Changing a minibinder against a bacterial nucleotide pyrophosphohydrolase

The starting design is a 64-residue minibinder that lays two helices across a mostly helical patch of a bacterial nucleotide pyrophosphohydrolase. Every structure and binding verdict here comes from prediction, not measurement.

Target: MDLDRAMFNPASVFASPGAVCDAQDLSHAQKVEILRRWEYDARELQVAAEENMGEGSEELLDEILAALHQLGAGIDLDNSPPTKQGGF

Starting design: PPSLKQRIKRRLFRMVLRILQAIREYLSKIIEALGRRYFEEIVELYRNIQRAILRIYRRIARNL

At one end, binder Leu27, Ile31, Phe39, Ile42 and Tyr46 surround target Phe8. Toward the other, binder Phe13 rests on target Leu45, Ala49 and Met53. Between them, binder Arg24 and Arg47 form salt bridges with target Asp41. Each candidate is compared with the parent sequence, the best design so far, which stays in place unless a candidate beats it.

1. Problem: Would a candidate with phenylalanine 13 to alanine and isoleucine 31 to asparagine bind the target better or worse than the parent sequence? Solution: Far worse, by prediction. The candidate cannot be placed reliably. It probably misses the hydrophobic cover these positions give target Leu45, Ala49, Met53 and Phe8, though neither change is tested alone.

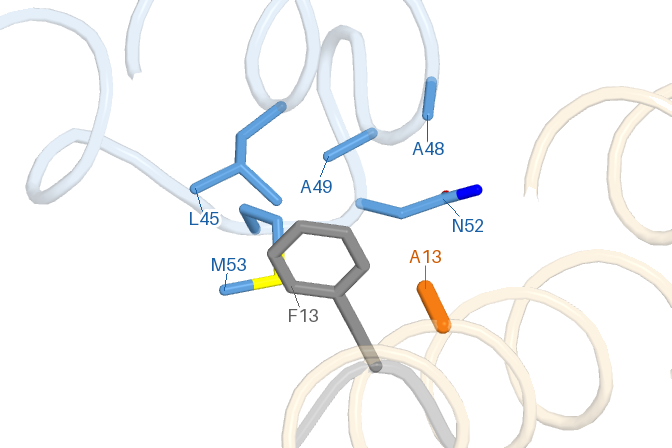
Phenylalanine 13 to alanine near target Leu45, Ala49 and Met53, with the old side chain gray, the new orange and target residues blue. In every panel, a dashed line is a polar contact in that particular model; some don't hold up in repeat predictions, and the text doesn't count them.

2. Problem: Does valine 43 to glutamine improve or worsen binding? Solution: It worsens predicted binding. Valine only grazes target Phe8 and Arg37. Glutamine settles against Phe8, but binder Gln50 loses its hydrogen bond to the target Asp41 backbone, suggesting that the longer, polar side chain disturbs the fit.

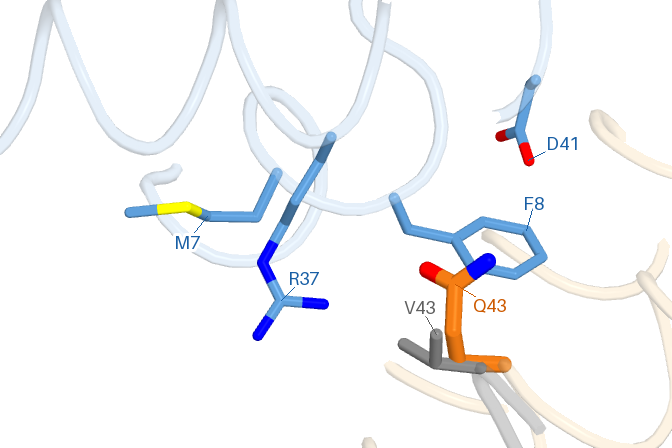
Valine 43 to glutamine near target Phe8 and Arg37.

3. Problem: With arginine 11 to lysine, glutamate 32 to lysine and glutamine 50 to glutamate, is binding stronger or weaker? Solution: Weaker, as modelled. Position 11 has no lasting contact either way. Position 32 loses its salt bridge to target Arg5, and binder Glu50 sits beside target Asp41 and Glu44, where repulsion is likely.

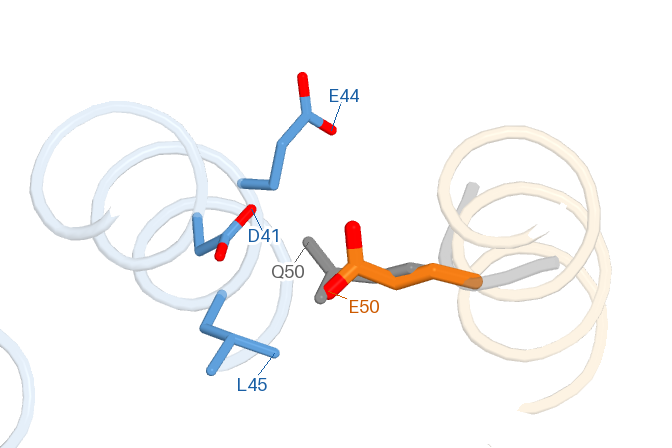
Glutamine 50 to glutamate near target Asp41, Glu44 and Leu45.

4. Problem: Do arginine 24 to lysine and glutamine 50 to arginine hurt binding? Solution: No, they are predicted to help. Binder Lys24 stays against target Phe8 and Asn9 but gives up the Asp41 salt bridge. Binder Arg50 bridges both target Asp41 and Glu44, plausibly a better match for this acidic patch. Both changes enter the parent sequence.

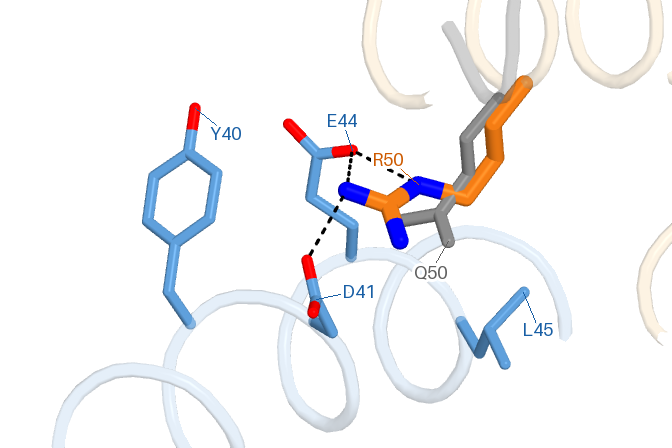
Glutamine 50 to arginine near target Asp41 and Glu44.

5. Problem: Is the effect of leucine 17 to tyrosine and arginine 47 to phenylalanine positive, negative or null? Solution: Strongly negative for computed affinity. No trustworthy arrangement emerges. Phenylalanine cannot keep arginine's salt bridge to target Asp41, and tyrosine may crowd target Leu45, where leucine fits.

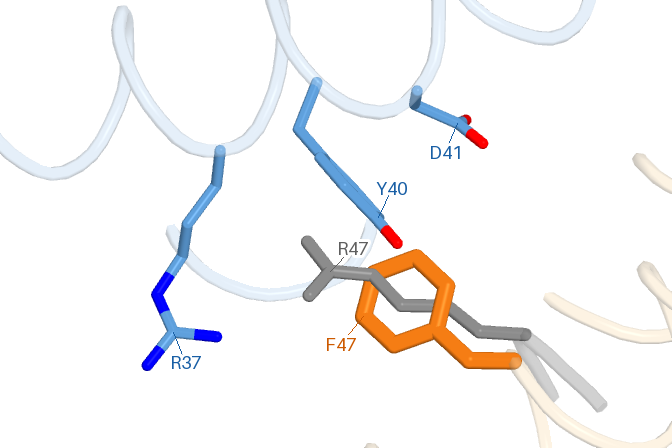
Arginine 47 to phenylalanine near target Arg37, Tyr40 and Asp41.

6. Problem: Does the current parent sequence gain or lose affinity with valine 43 to glutamine? Solution: It loses predicted affinity. Glutamine again meets target Phe8, while binder Arg51 loses a salt bridge to target Glu44. Closer local contact seems to carry a cost elsewhere.

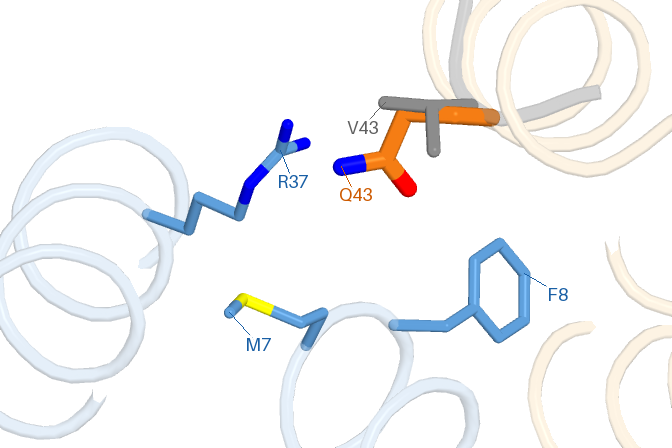
Valine 43 to glutamine near target Met7, Phe8 and Arg37.

7. Problem: Would a candidate with valine 43 to arginine bind better or worse? Solution: Worse; predicted binding drops sharply. Arginine reaches target Phe8 and Arg37, putting two positive charges together, and binder Arg47 loses its bridge to target Asp41. Repulsion probably compounds the extra bulk.

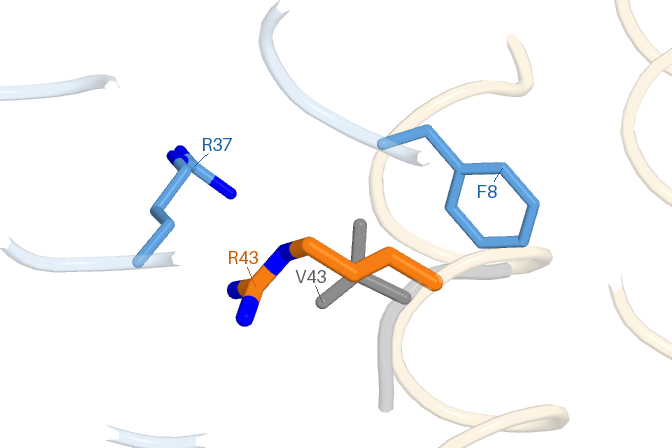
Valine 43 to arginine near target Phe8 and Arg37.

8. Problem: Do lysine 9 to histidine, phenylalanine 39 to isoleucine and isoleucine 42 to valine improve or worsen binding? Solution: They greatly worsen modelled binding. Binder His9 keeps the hydrogen bond to the target Asn52 backbone but leaves Met53. Position 39 loses target Phe8, and although binder Val42 now touches that ring, it may be a poor substitute for an aromatic partner.

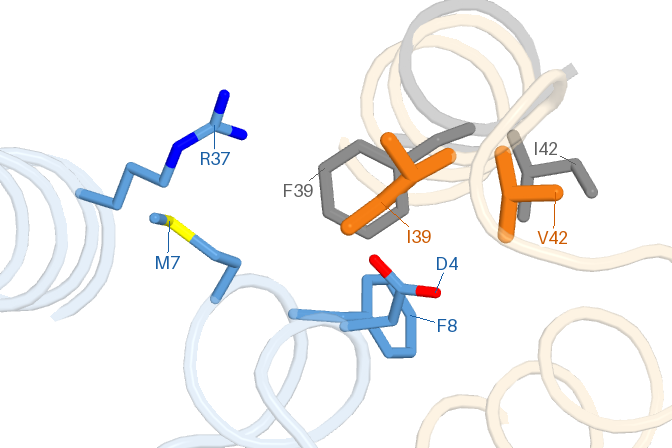
Phenylalanine 39 to isoleucine and isoleucine 42 to valine near target Asp4, Met7 and Phe8.

9. Problem: Is binding stronger or weaker with glutamate 40 to aspartate and arginine 47 to glutamate? Solution: Weaker, in the prediction. The shorter binder Asp40 loses the salt bridge to target Arg37. Binder Glu47 loses the one to target Asp41 and only brushes Tyr40. Either loss could matter.

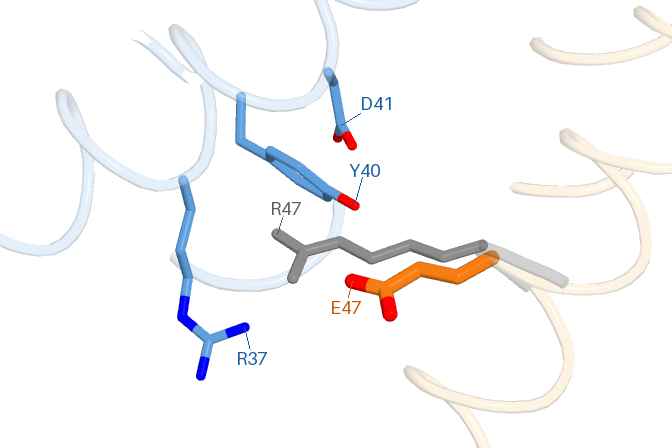
Arginine 47 to glutamate near target Arg37, Tyr40 and Asp41.

10. Problem: Do serine 28 to glutamate, arginine 36 to tyrosine and arginine 58 to leucine hurt binding? Solution: Yes, predicted binding suffers. Binder Glu28 gains a salt bridge to target Arg5 and a hydrogen bond to Asn9. However, the arginines' bridges to target Asp4 and Glu51 disappear, which may outweigh those gains.

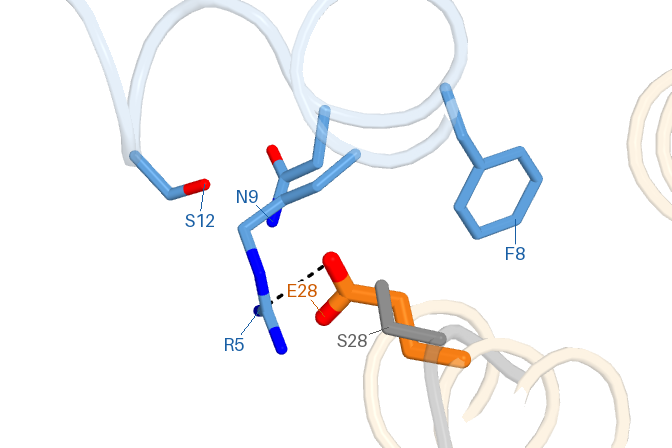
Serine 28 to glutamate near target Arg5, Phe8 and Asn9.

11. Problem: Is the effect of valine 43 to lysine, tyrosine 46 to methionine and tyrosine 57 to leucine positive, negative or null? Solution: Very negative for expected affinity. The binder's placement becomes uncertain. The changes remove rings that lie against target Phe8 and Asn52, and lysine may repel target Arg37.

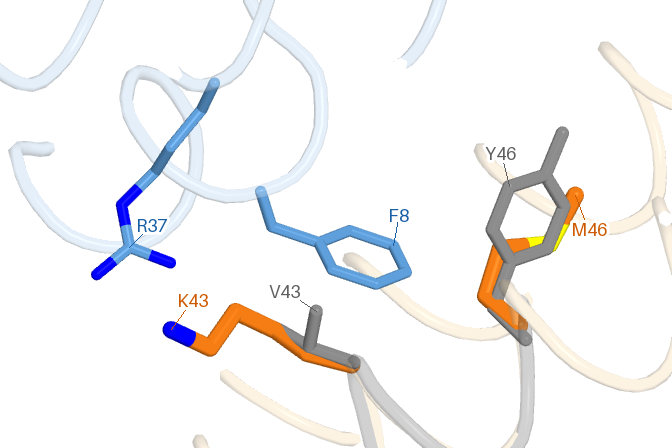
Valine 43 to lysine and tyrosine 46 to methionine near target Phe8 and Arg37.

12. Problem: Does the binder gain or lose affinity with phenylalanine 13 to tyrosine and arginine 51 to isoleucine? Solution: It loses much of its computed affinity. No dependable complex is found. Isoleucine cannot replace arginine's hydrogen bond to target Tyr40 or salt bridge to Glu44, and tyrosine's hydroxyl may suit the nonpolar patch around target Ala49 poorly.

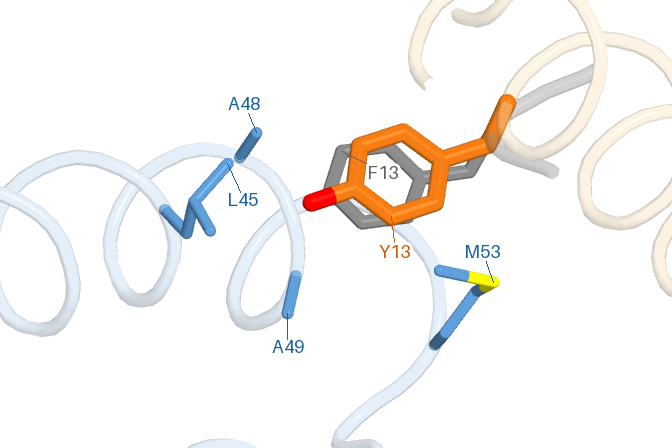
Phenylalanine 13 to tyrosine near target Ala48, Ala49 and Met53.

13. Problem: Does a candidate with lysine 24 to valine, serine 28 to tyrosine and arginine 37 to lysine bind better or worse? Solution: Much worse, by prediction. Without a reliable structure, the cause is unclear. Valine may fall short of target Phe8 and Asn9, or tyrosine may crowd them. The binder's own Arg37 has no stable contact to lose.

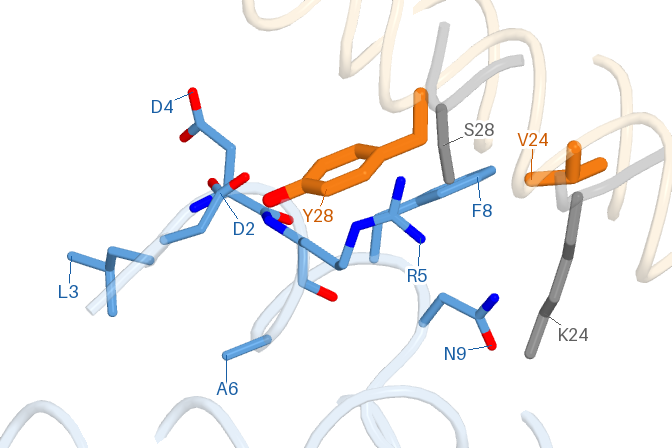
Serine 28 to tyrosine and lysine 24 to valine, overlaid on the earlier design's pose, near target Arg5, Phe8 and Asn9.

14. Problem: Does serine 28 to phenylalanine improve or worsen binding? Solution: It improves predicted binding. Serine hardly reaches the target, whereas phenylalanine lies against target Asp4, Arg5 and Phe8. Binder Ile42 and Val43 also close on target Phe8, suggesting a better-filled pocket. The change is kept.

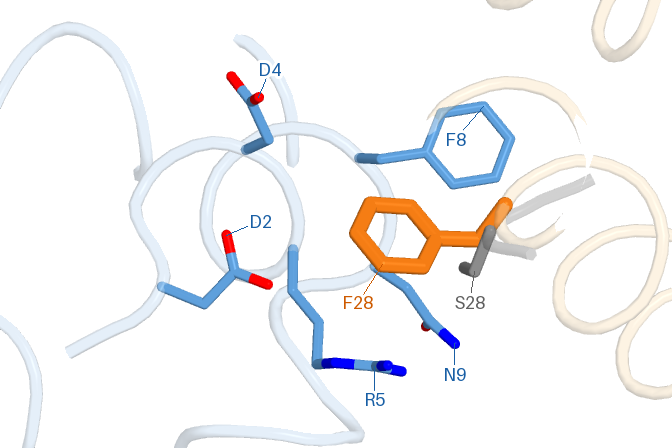
Serine 28 to phenylalanine near target Asp4, Arg5 and Phe8.

15. Problem: After returning lysine 24 to arginine, is binding stronger or weaker? Solution: Neither; it is predicted to be about equal. Arginine regains its salt bridge to target Asp41 as binder Arg47 loses its own, so the effects may cancel. The parent sequence keeps lysine.

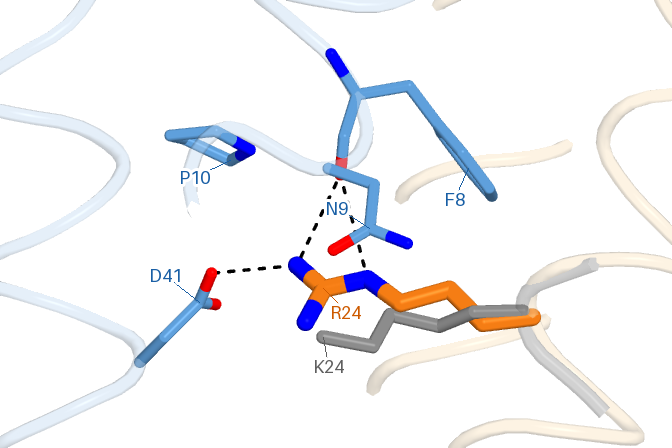
Lysine 24 to arginine near target Phe8, Asn9 and Asp41.

16. Problem: Do glutamate 32 to histidine and valine 43 to glutamine hurt binding? Solution: Yes, they hurt modelled binding. Position 32 loses its bridge to target Arg5 and finds no regular partner. Glutamine touches target Phe8 as valine does, but its earlier results make it a likely contributor.

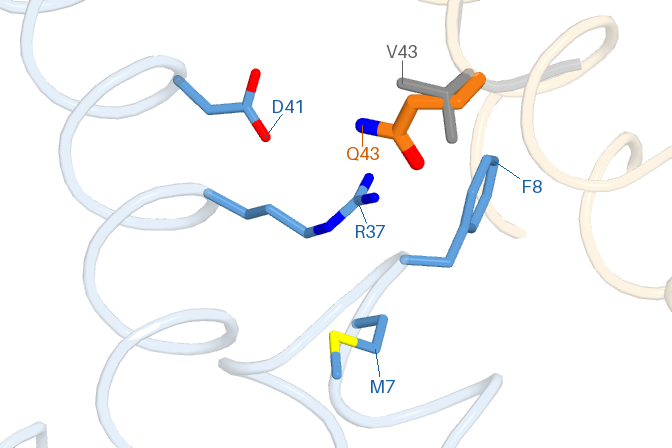
Valine 43 to glutamine near target Met7, Phe8, Arg37 and Asp41.

17. Problem: Is the effect of glutamate 40 to phenylalanine positive, negative or null? Solution: Negative for predicted affinity. The ring merely skims target Arg37, with which glutamate forms a salt bridge. That pairing seems worth the nearby negative charge of target Glu33.

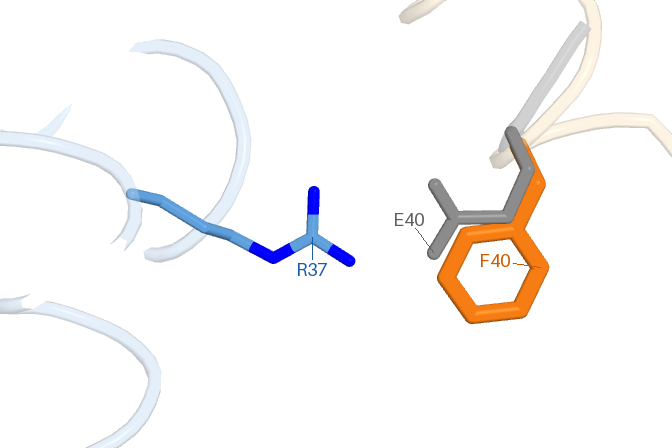
Glutamate 40 to phenylalanine near target Arg37.

18. Problem: Is affinity gained or lost with phenylalanine 13 to tryptophan, phenylalanine 28 to isoleucine and glutamate 32 to histidine? Solution: Gained, by prediction. The broader binder Trp13 covers target Ala48 as well as Leu45, Ala49 and Met53. Binder Ile28 still meets target Arg5 and Phe8. Binder His32 forgoes the target Arg5 bridge but hydrogen-bonds to target Asp2, which glutamate probably repels. All three changes are kept, and none can be credited alone.

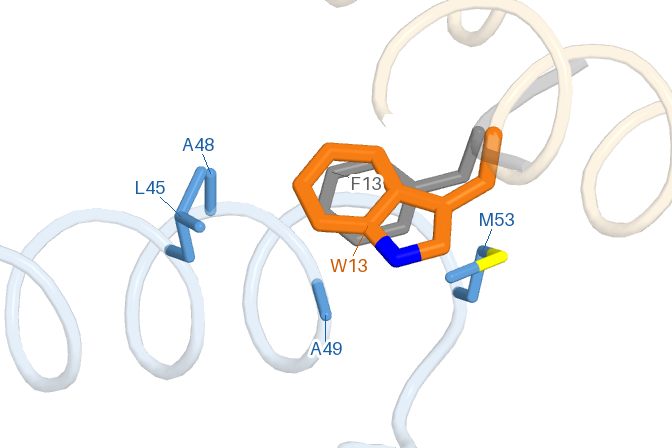
Phenylalanine 13 to tryptophan near target Leu45, Ala48, Ala49 and Met53.

19. Problem: Would a candidate with arginine 36 to histidine bind better or worse? Solution: Neither; predicted binding is about the same. This loop position trades a salt bridge with target Asp4 for a hydrogen bond and close contact, apparently an even exchange. Arginine stays.

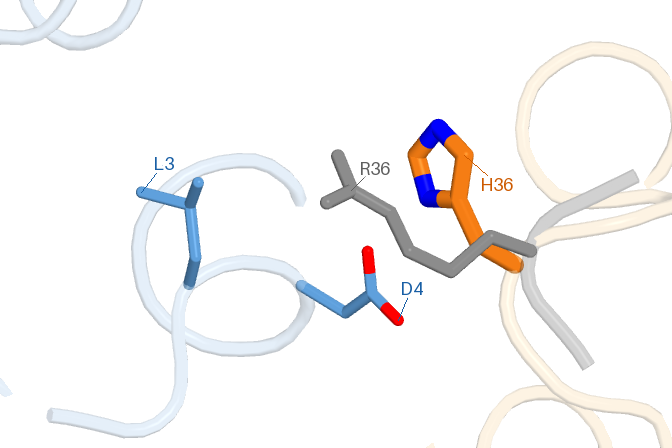
Arginine 36 to histidine near target Leu3 and Asp4.

The best design is candidate 18, predicted to bind far better than the start. It carries Trp13, Lys24, Ile28, His32 and Arg50.

Final design: PPSLKQRIKRRLWRMVLRILQAIKEYLIKIIHALGRRYFEEIVELYRNIRRAILRIYRRIARNL

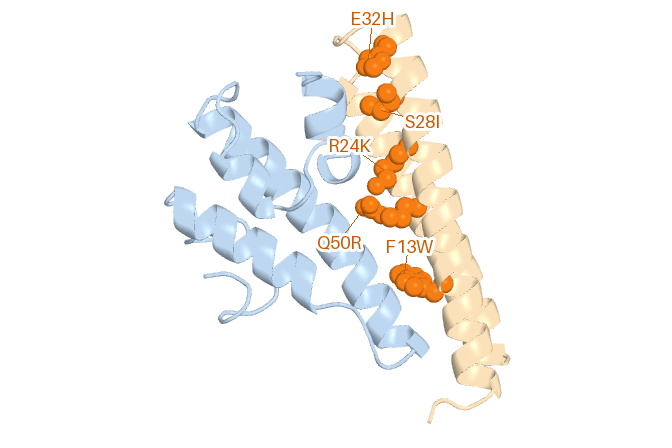
The final complex, with the target pale blue, the binder pale orange and side chains that differ from the start as orange spheres.

The predictions favor two hydrophobic anchors with matched charges between them. One encloses target Phe8 with binder Leu27, Ile31, Phe39, Tyr46 and a nonpolar residue at 28, either phenylalanine or isoleucine. The other sets phenylalanine or tryptophan at binder position 13 on target Leu45, Ala49 and Met53, supported by binder Leu17. Between them, the favored arrangement has binder arginines at 47, 50 and 51 facing target Asp41 and Glu44, and binder Glu40 reaching target Arg37. Binder position 24 accepts lysine or arginine, and 36 accepts arginine or histidine.

The predictions disfavor long polar or charged replacements for binder Val43, and loss of the glutamate at 40. Less certainly, because the changes come in combinations, they disfavor shrinking the hydrophobic anchors, removing the arginines at 47 or 51, and placing acids opposite target Asp41 and Glu44.